Nanobody mutations at the surface of a response regulatory domain

The starting design is a nanobody (VHH) that sits against a response regulatory domain-containing protein from Campylobacterales, mainly through its CDR2 and CDR3 loops. All structures here are computed, and every binding outcome is a prediction from a modelled interface, not a measurement.

Target sequence: MSTNAKWNVLYIVEDKSLLDSNTPIFDQMFHKVDKVLGTNEALKYIDSNQYDMVISDISVEPLEGIILLKEIKEKKPDQTIFALVTEQDSDKLYLIANLGIHAFELSPSDFDLALEQIANFDPYAQEEE

Starting nanobody: QVKLEESGGGLVQAGGSLRLSCAASERTVSRYPMAWFRQAPGAEREFVAVIFRSGSLTYYADSVKGRFTISRDNAKVTVYLQMNNLKREDTAVYFCAVGLKLWFNTSPKYYDYWGQGTQVTVSS

Modelled complex:
């Protein structure tokens, strides 16, 4: 179990089946999770709310996902963002790497561990360096 | 405690090639992204390349893309950096690094384990 679910998260995904199947683990790992399907909904949430972290799965729509993440960082330069990428996105990884975004590639067997590591990441502690 | 040991550095003429290796002491390292960084005299440590667990997802700094190739052998818990068409600007101490996290970032502050470094010197 996470030691104390305390982060407010925006979870962005382009595939409703993935969103629905992942909702239970996200709700377990984080304090509050707003879940959005697609780019336009995500921008509305970003404009209206503050999140400790954004977790975005760009594997289905990589170019639209990357454009969204760039816009979020332009609006909120200090926003902690984790982006799920695949090997198909290797040629696009450079587009987000220079924005300070955390990128991860997952197999299904690593998903729970990745979320546990993200839940234990302190988006504010790294500022001390 | 993870230990990383780099090898393969040395003196090479411009246009030449070197292959760096980095062996990790713990098998668990093979699960995570592994990165190369470099530091020239008087400069900050800069990102060079990363390779994820699969070996298929890689990313390179613009200054080395097309000339350097990162690869890994998970059975040996070893990452490699093949450096071709070396330039004077590539002269640096090269470090391998791992953060034991499934996610990657280019900032060196997210890496908890570093090798001692291996010197690469590119002449004329």
């Amino acid at each position: 179990m996470s030691t104390n679910a305390k982060w407010n998260v925006l979870y962005i995904v382009e595939d409703k089946s993935l969103l629905d199947s992942n909702t239970p683990i996200f709700d377990q790992m984080f304090h509050k999770v707003d879940k959005v399907l697609g780019t336009n909904e995500a921008l509305k949430y970003i404009d209206s709310n503050q999140y400790d972290m954004v977790i975005s799965d760009i594997s289905v729509e990589p170019l639209e996902g990357i454009i969204l993440l760039k816009e979020i960082k332009e609006k909120k330069p200090d926003q902690t963002i984790f982006a799920l990428v695949t090997e198909q996105d290797s040629d696009k990884l450079y587009l987000i790497a220079n924005l300070g975004i955390h990128a991860f590639e997952l197999s299904p067997s690593d998903f729970d561990l990745a979320l546990e590591q993200i839940a234990n990441f302190d988006p504010y502690a790294q500022e001390e360096e | 405690q993870v230990k990383l040991e780099e090898s393969g550095g040395g003196l090479v003429q411009a246009g030449g090639s070197l292959r760096l290796s980095c062996a990790a002491s713990e098998r668990t390292v093979s699960r995570y992204p592994m990165a190369w960084f470099r530091q020239a005299p008087g400069a900050e440590r800069e990102f060079v390349a990363v390779i994820f667990r699969s070996g298929s997802l890689t990313y390179y700094a613009d200054s080395v893309k097309g000339r350097f190739t990162i690869s890994r052998d998970n059975a040996k818990v070893t990452v490699y950096l093949q450096m071709n068409n070396l330039k004077r600007e590539d002269t640096a101490v090269y470090f391998c690094a791992v953060g034991l996290k499934l996610w990657f970032n280019t900032s060196p502050k997210y890496y908890d384990y570093w090798g001692q470094g291996t010197q690469v010197t590119v002449s004329s």

Numbering runs sequentially along each chain, not by an antibody scheme. CDR2 lies over target Glu87, Ser90 and Glu105, while nanobody Arg31 and Arg53 form salt bridges with target Asp110. CDR3 pairs its backbone with target Ala103 and reaches target Phe82, His102, Leu113 and Phe121. Each mutant is made from the best design so far, called the reference, and compared with it.

What happens when nanobody Phe52 is changed to Lys?

Prediction: The modelled interface deteriorates. Both side chains rest against target Glu105, but Lys forms no salt bridge despite its opposite charge. Nanobody Ser54 also loses its hydrogen bond to that glutamate, which may account for the loss.

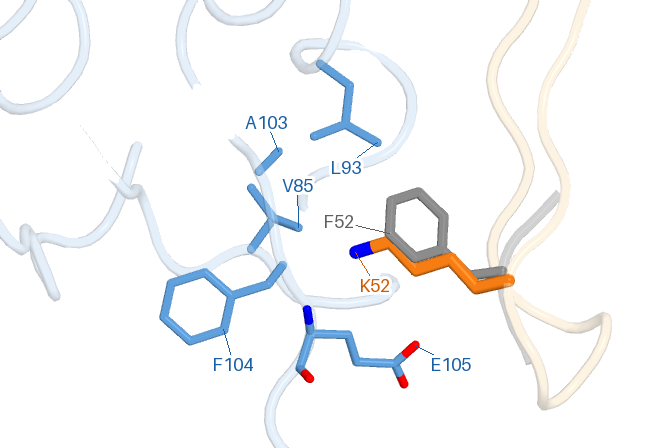
Phe52 to Lys, with the old side chain gray, the new one orange, and target residues including Leu93, Ala103 and Glu105 blue. Only one of the repeated predictions is pictured each time, with dashes for its possible hydrogen bonds; the text goes by what most predictions agree on, which may be fewer bonds.

How does Leu57 to Val fare in CDR2?

Prediction: Binding is expected to be much weaker. Leu57 fits against target Thr86, Glu87, Ser90 and Glu105. The shorter Val may not span this patch, though the mutant cannot be placed with confidence.

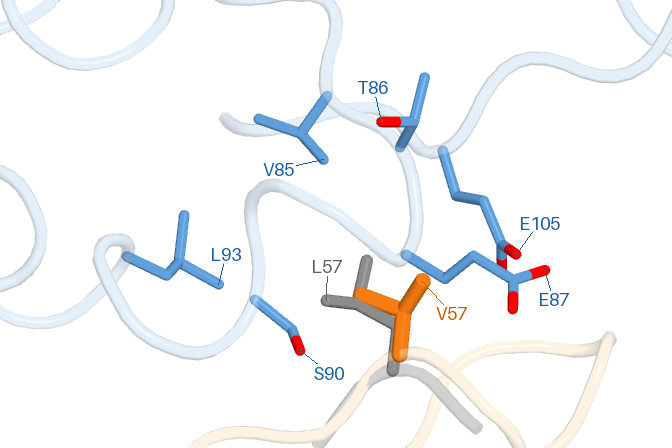
Leu57 to Val beside target Thr86, Glu87, Ser90 and Glu105.

What about Ser54 to Val together with Ser56 to Lys?

Prediction: This mutant is predicted to bind worse. The serines hydrogen-bond to target Glu105 and Glu87, respectively, and both hydroxyls are removed. The new arrangement is uncertain, and neither mutation can be singled out.

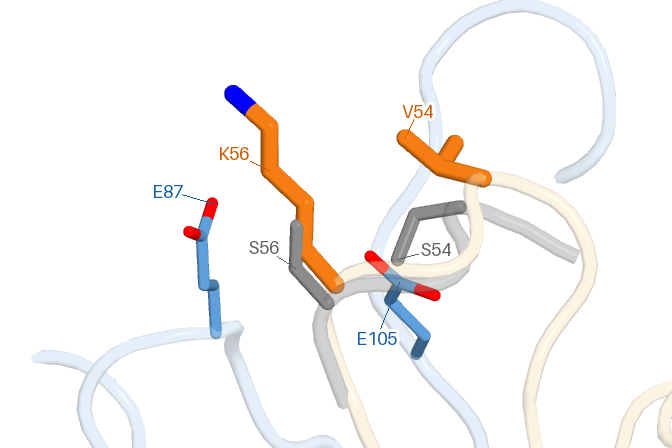
Ser54 to Val and Ser56 to Lys near target Glu87 and Glu105.

What follows from Leu57 to Ser with Leu100 to Thr?

Prediction: There is a large predicted loss, with no dependable structure. Leu100 bonds to target Gln117 through its backbone, which Thr could in principle preserve. Shortening Leu57 is the likelier cause, given the result with Val.

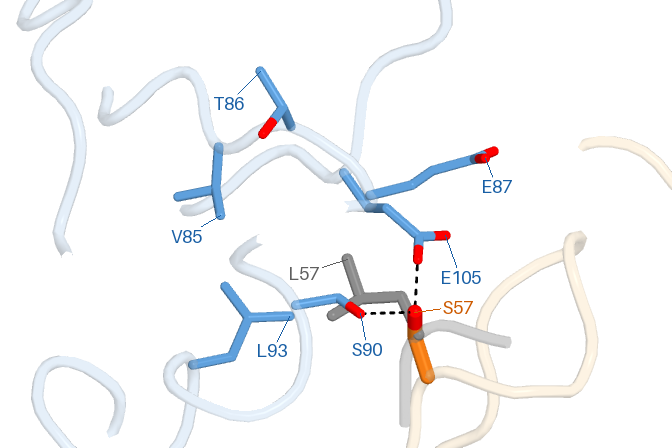
Leu57 to Ser among target Thr86, Glu87, Ser90 and Glu105.

How do Phe52 to Thr and Thr106 to Trp work together?

Prediction: Modelled binding is about the same, and the reference stays. Thr52 adds a hydrogen bond to target Glu105, and Trp106 covers target Ile96 and Ala97, where Thr only grazed the alanine. Nanobody Leu100 loses its backbone bond to target Gln117, so gains and losses may cancel.

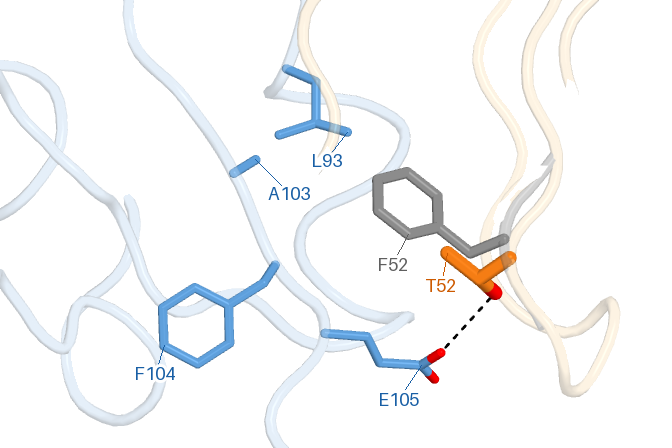
Phe52 to Thr beside target Leu93, Ala103 and Glu105.

What does Leu102 to Thr do in CDR3?

Prediction: The modelled interface deteriorates sharply. Leu102 nestles against Asp110, Leu113 and Ala114 on a target helix, with a backbone bond to target Gln117. Small, polar Thr probably covers this surface poorly, although its placement is unresolved.

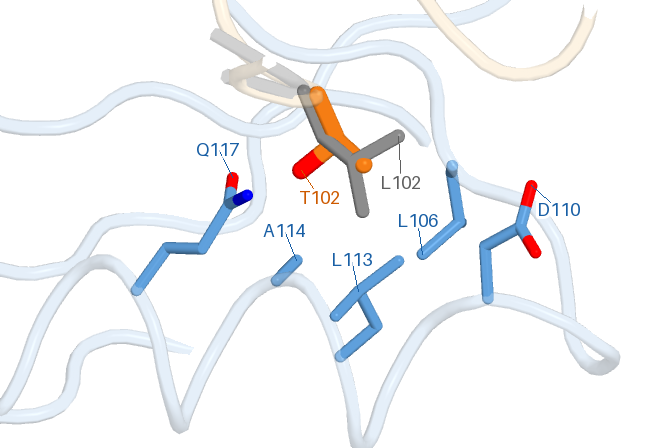
Leu102 to Thr against target Asp110, Leu113, Ala114 and Gln117.

What does Thr106 to Ile do in the same loop?

Prediction: The modelled interface improves, and this mutant becomes the reference. Thr hardly reaches target Ala97, whereas Ile packs against it. Trading a hydroxyl for more hydrocarbon plausibly suits the alanine's methyl group.

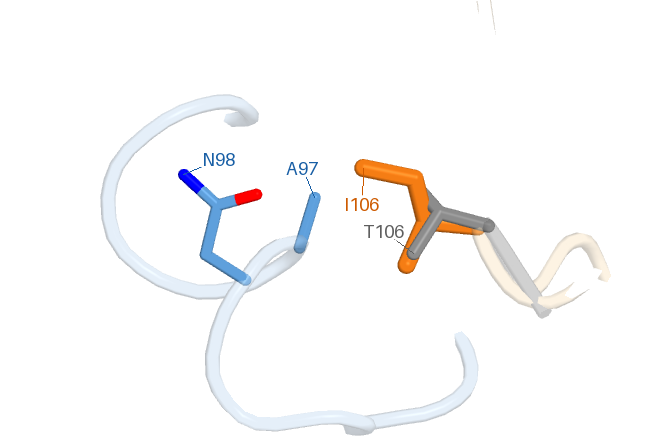
Thr106 to Ile beside target Ala97 and Asn98.

What comes of Ser54 to Phe plus Phe104 to Leu?

Prediction: The pair is predicted to bind far worse. Leu104 keeps the backbone pairing with target Ala103, but Phe54 gives up the hydrogen bond to target Glu105 and only skims the surface. The backbone bond between nanobody Thr58 and target Ser90 also goes, suggesting a disturbed CDR2, though either mutation could contribute.

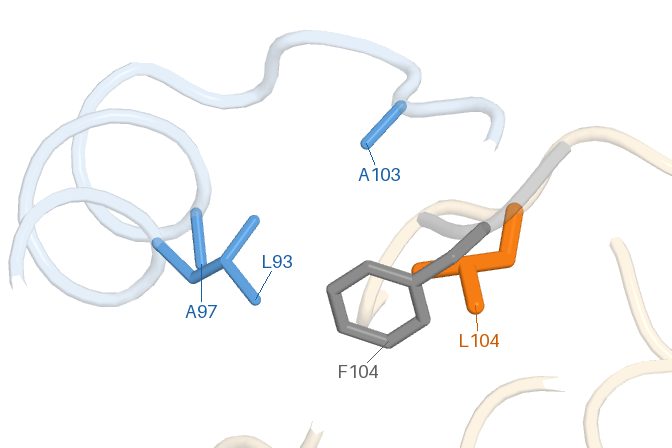
Phe104 to Leu near target Leu93, Ala97 and Ala103.

How does the interface respond to Asn105 to Tyr?

Prediction: Computed binding is much weaker. Asn105 hydrogen-bonds to target His102 and to the backbone of target Gly100. A bulky ring probably cannot reproduce the compact amide's geometry, but there is no reliable pose to confirm this.

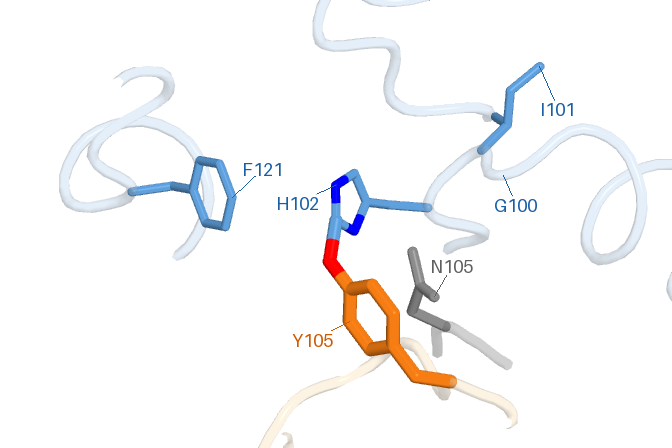
Asn105 to Tyr beside target Gly100, Ile101 and His102.

What is the effect of Phe52 to Arg?

Prediction: A large predicted loss results, and the mutant's position is unclear. As with Lys, a positive charge replaces the ring lying against target Glu105. A long, charged side chain may be hard to accommodate here.

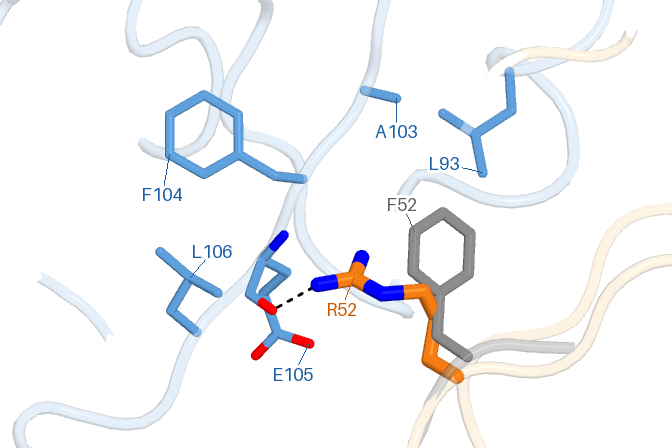
Phe52 to Arg near target Leu93, Ala103 and Glu105.

What if Leu57 to Glu is combined with Tyr110 to Glu?

Prediction: The modelled interface deteriorates greatly. Glu57 loses touch with target Thr86 and Ser90 and brings a like charge close to target Glu105, which no longer bonds to nanobody Ser54. Glu110 retains target His102 but loses target Phe121. Repulsion and lost packing probably outweigh the contacts CDR3 gains elsewhere.

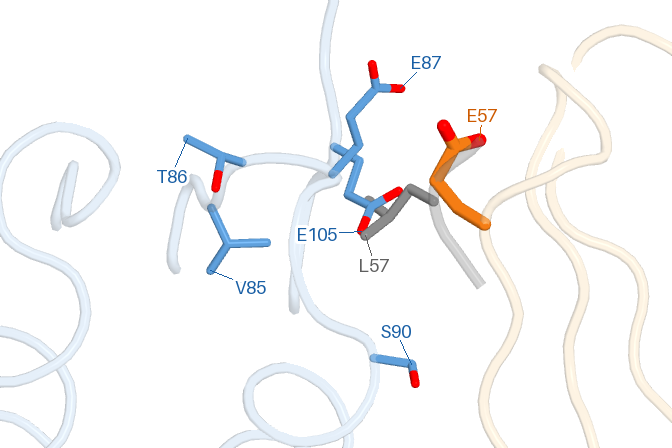
Leu57 to Glu among target Thr86, Glu87, Ser90 and Glu105.

How does Tyr32 to Gly turn out in CDR1?

Prediction: Modelled binding is essentially unchanged, and the mutation is not kept. Tyr32 only brushes target Gln117 and Gly makes no lasting contact, so the ring seems to contribute little.

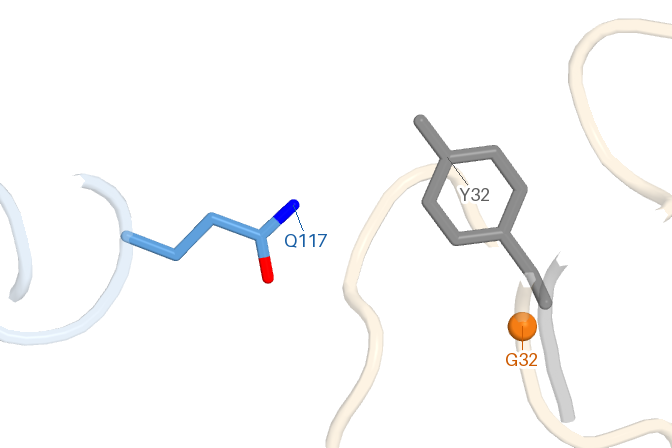
Tyr32 to Gly near target Gln117.

What happens with Arg53 to Tyr and Ile106 to Phe?

Prediction: This mutant is expected to bind much worse. Tyr53 forfeits the salt bridge with target Asp110 for glancing contact with target Glu105 and Ser107, and nanobody Thr58 loses its bond to target Ser90. Phe106 still rests on target Ala97, which points toward position 53 without isolating it.

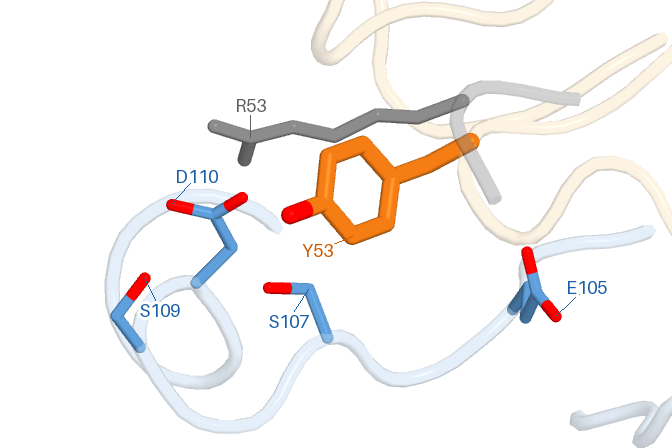
Arg53 to Tyr beside target Glu105, Ser107 and Asp110.

What about Arg53 to His with Asn105 to Ser?

Prediction: The predicted loss is large, and no trustworthy pose emerges. His is shorter than Arg and mostly neutral, making it a doubtful partner for target Asp110. Ser may be too short to bridge target Gly100 and His102 as Asn does.

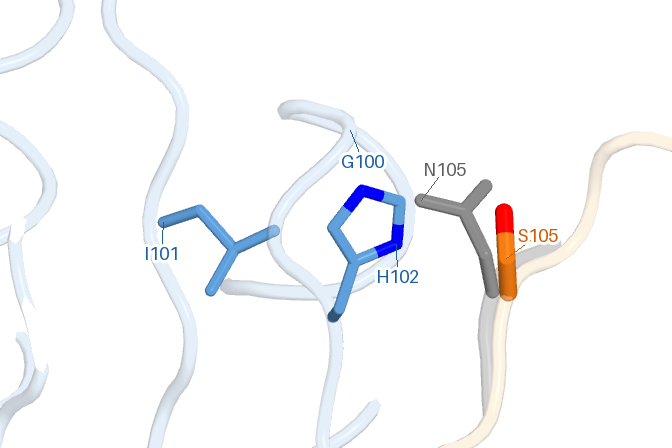
Asn105 to Ser beside target Gly100, Ile101 and His102.

What comes of Leu100 to Gly with Trp103 to Tyr?

Prediction: Modelled binding is stronger, and both mutations join Ile106 in the reference. Like Trp, Tyr103 contacts target Phe82, His102 and Phe121, but it exchanges target Phe104 for target Gln117 and Ile118. Position 100 only grazes target Gln117 before and after, while nanobody Lys101 now settles against it. Gly may let the loop adjust around the smaller ring, but the two effects cannot be separated.

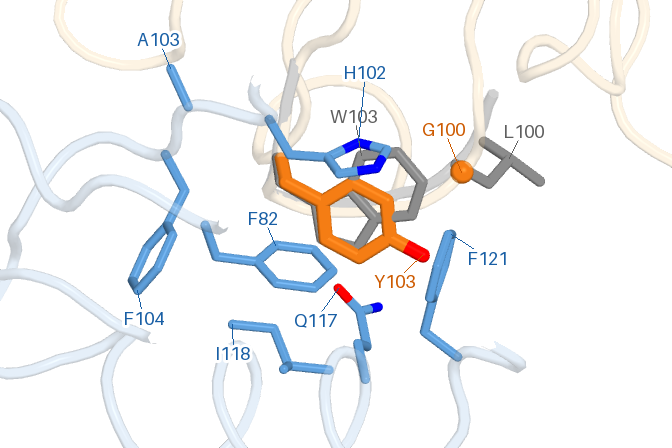
Leu100 to Gly and Trp103 to Tyr with target Phe82, His102, Gln117, Ile118 and Phe121.

How does Phe52 to Arg fare alongside Lys109 to Tyr?

Prediction: The combination is predicted to bind far worse. Arg52 forms a salt bridge with target Glu105, and Tyr109 lies along target Gln126 to Glu128, a stretch Lys scarcely reached. However, the packing of Phe52 on target Leu93 and Ala103 in this reference disappears, as does the bond from nanobody Ser54 to target Glu105. The new contacts apparently do not repay those losses.

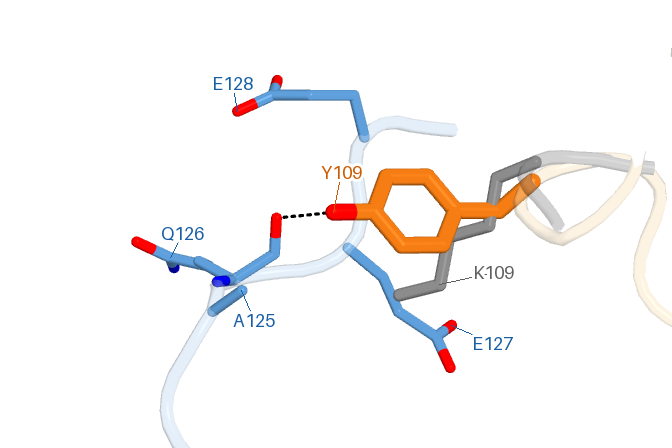
Lys109 to Tyr beside target Gln126, Glu127 and Glu128.

What do Gly100 to Ile and Ile106 to Thr do together?

Prediction: The modelled interface deteriorates. Ile100 gains a backbone bond to target Gln117, but nanobody Lys101 leaves that residue and nanobody Phe52 leaves target Leu93. Position 106 has only marginal contact either way, so its contacts explain little, although reversing the earlier gain there may contribute.

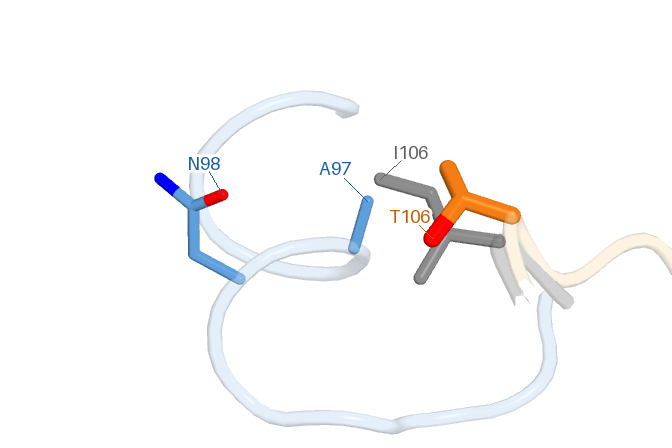
Ile106 to Thr beside target Ala97 and Asn98.

What is the result of Leu102 to Ile with Tyr110 to Trp?

Prediction: Computed binding is far weaker. Ile102 keeps its contacts with target Leu113, Ala114 and Gln117 but loses target Asp110, while Trp110 meets the same residues as Tyr. Nanobody Thr58 loses its bond to target Ser90, and nanobody Gly100 gains one to target Gln117. These modest shifts do not fully explain so large a loss.

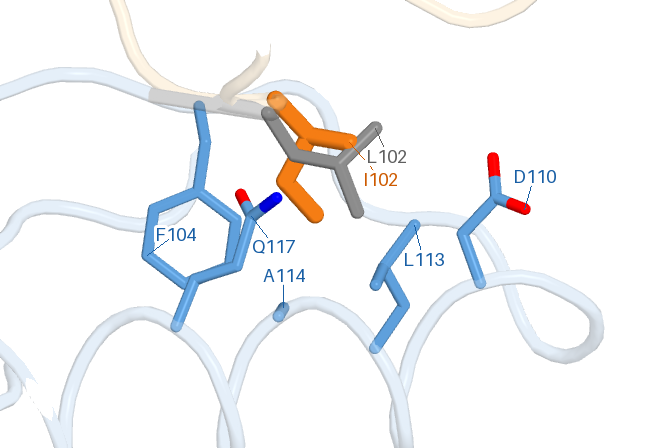
Leu102 to Ile against target Asp110, Leu113, Ala114 and Gln117.

The best design overall carries Leu100 to Gly, Trp103 to Tyr and Thr106 to Ile. It is predicted to bind far better than the start, with moderate confidence in its modelled interface.

Final nanobody: QVKLEESGGGLVQAGGSLRLSCAASERTVSRYPMAWFRQAPGAEREFVAVIFRSGSLTYYADSVKGRFTISRDNAKVTVYLQMNNLKREDTAVYFCAVGGKLYFNISPKYYDYWGQGTQVTVSS

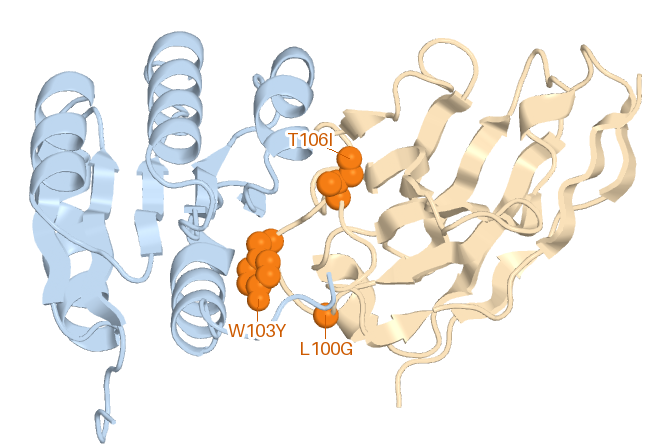
The final complex, with the target pale blue, the nanobody pale orange and the side chains that differ from the start as orange spheres.

What does this target want from a binder?

In CDR3, the predictions favor Leu102 against the target helix, a compact hydrogen-bonding Asn105 beside target Gly100 and His102, and nonpolar Ile106 near target Ala97. They favor Tyr103, together with Gly100, on the patch around target Phe82 and Phe121. Nanobody Tyr110 adds aromatic packing, and nanobody Phe104 supplies the backbone pairing.

In CDR2, they favor an uncharged residue at 52, Arg53 opposite target Asp110, a small hydrogen-bonding Ser54 at target Glu105 and the full reach of Leu57, with the backbone bond between nanobody Thr58 and target Ser90 intact. The preferences at 53, 54 and 110 rest only on paired mutations.

The predictions disfavor shortening Leu57 or Leu102, putting a bulky ring at 105, and placing an acid beside target Glu105. They also disfavor Lys or Arg at 52, even with that glutamate close by.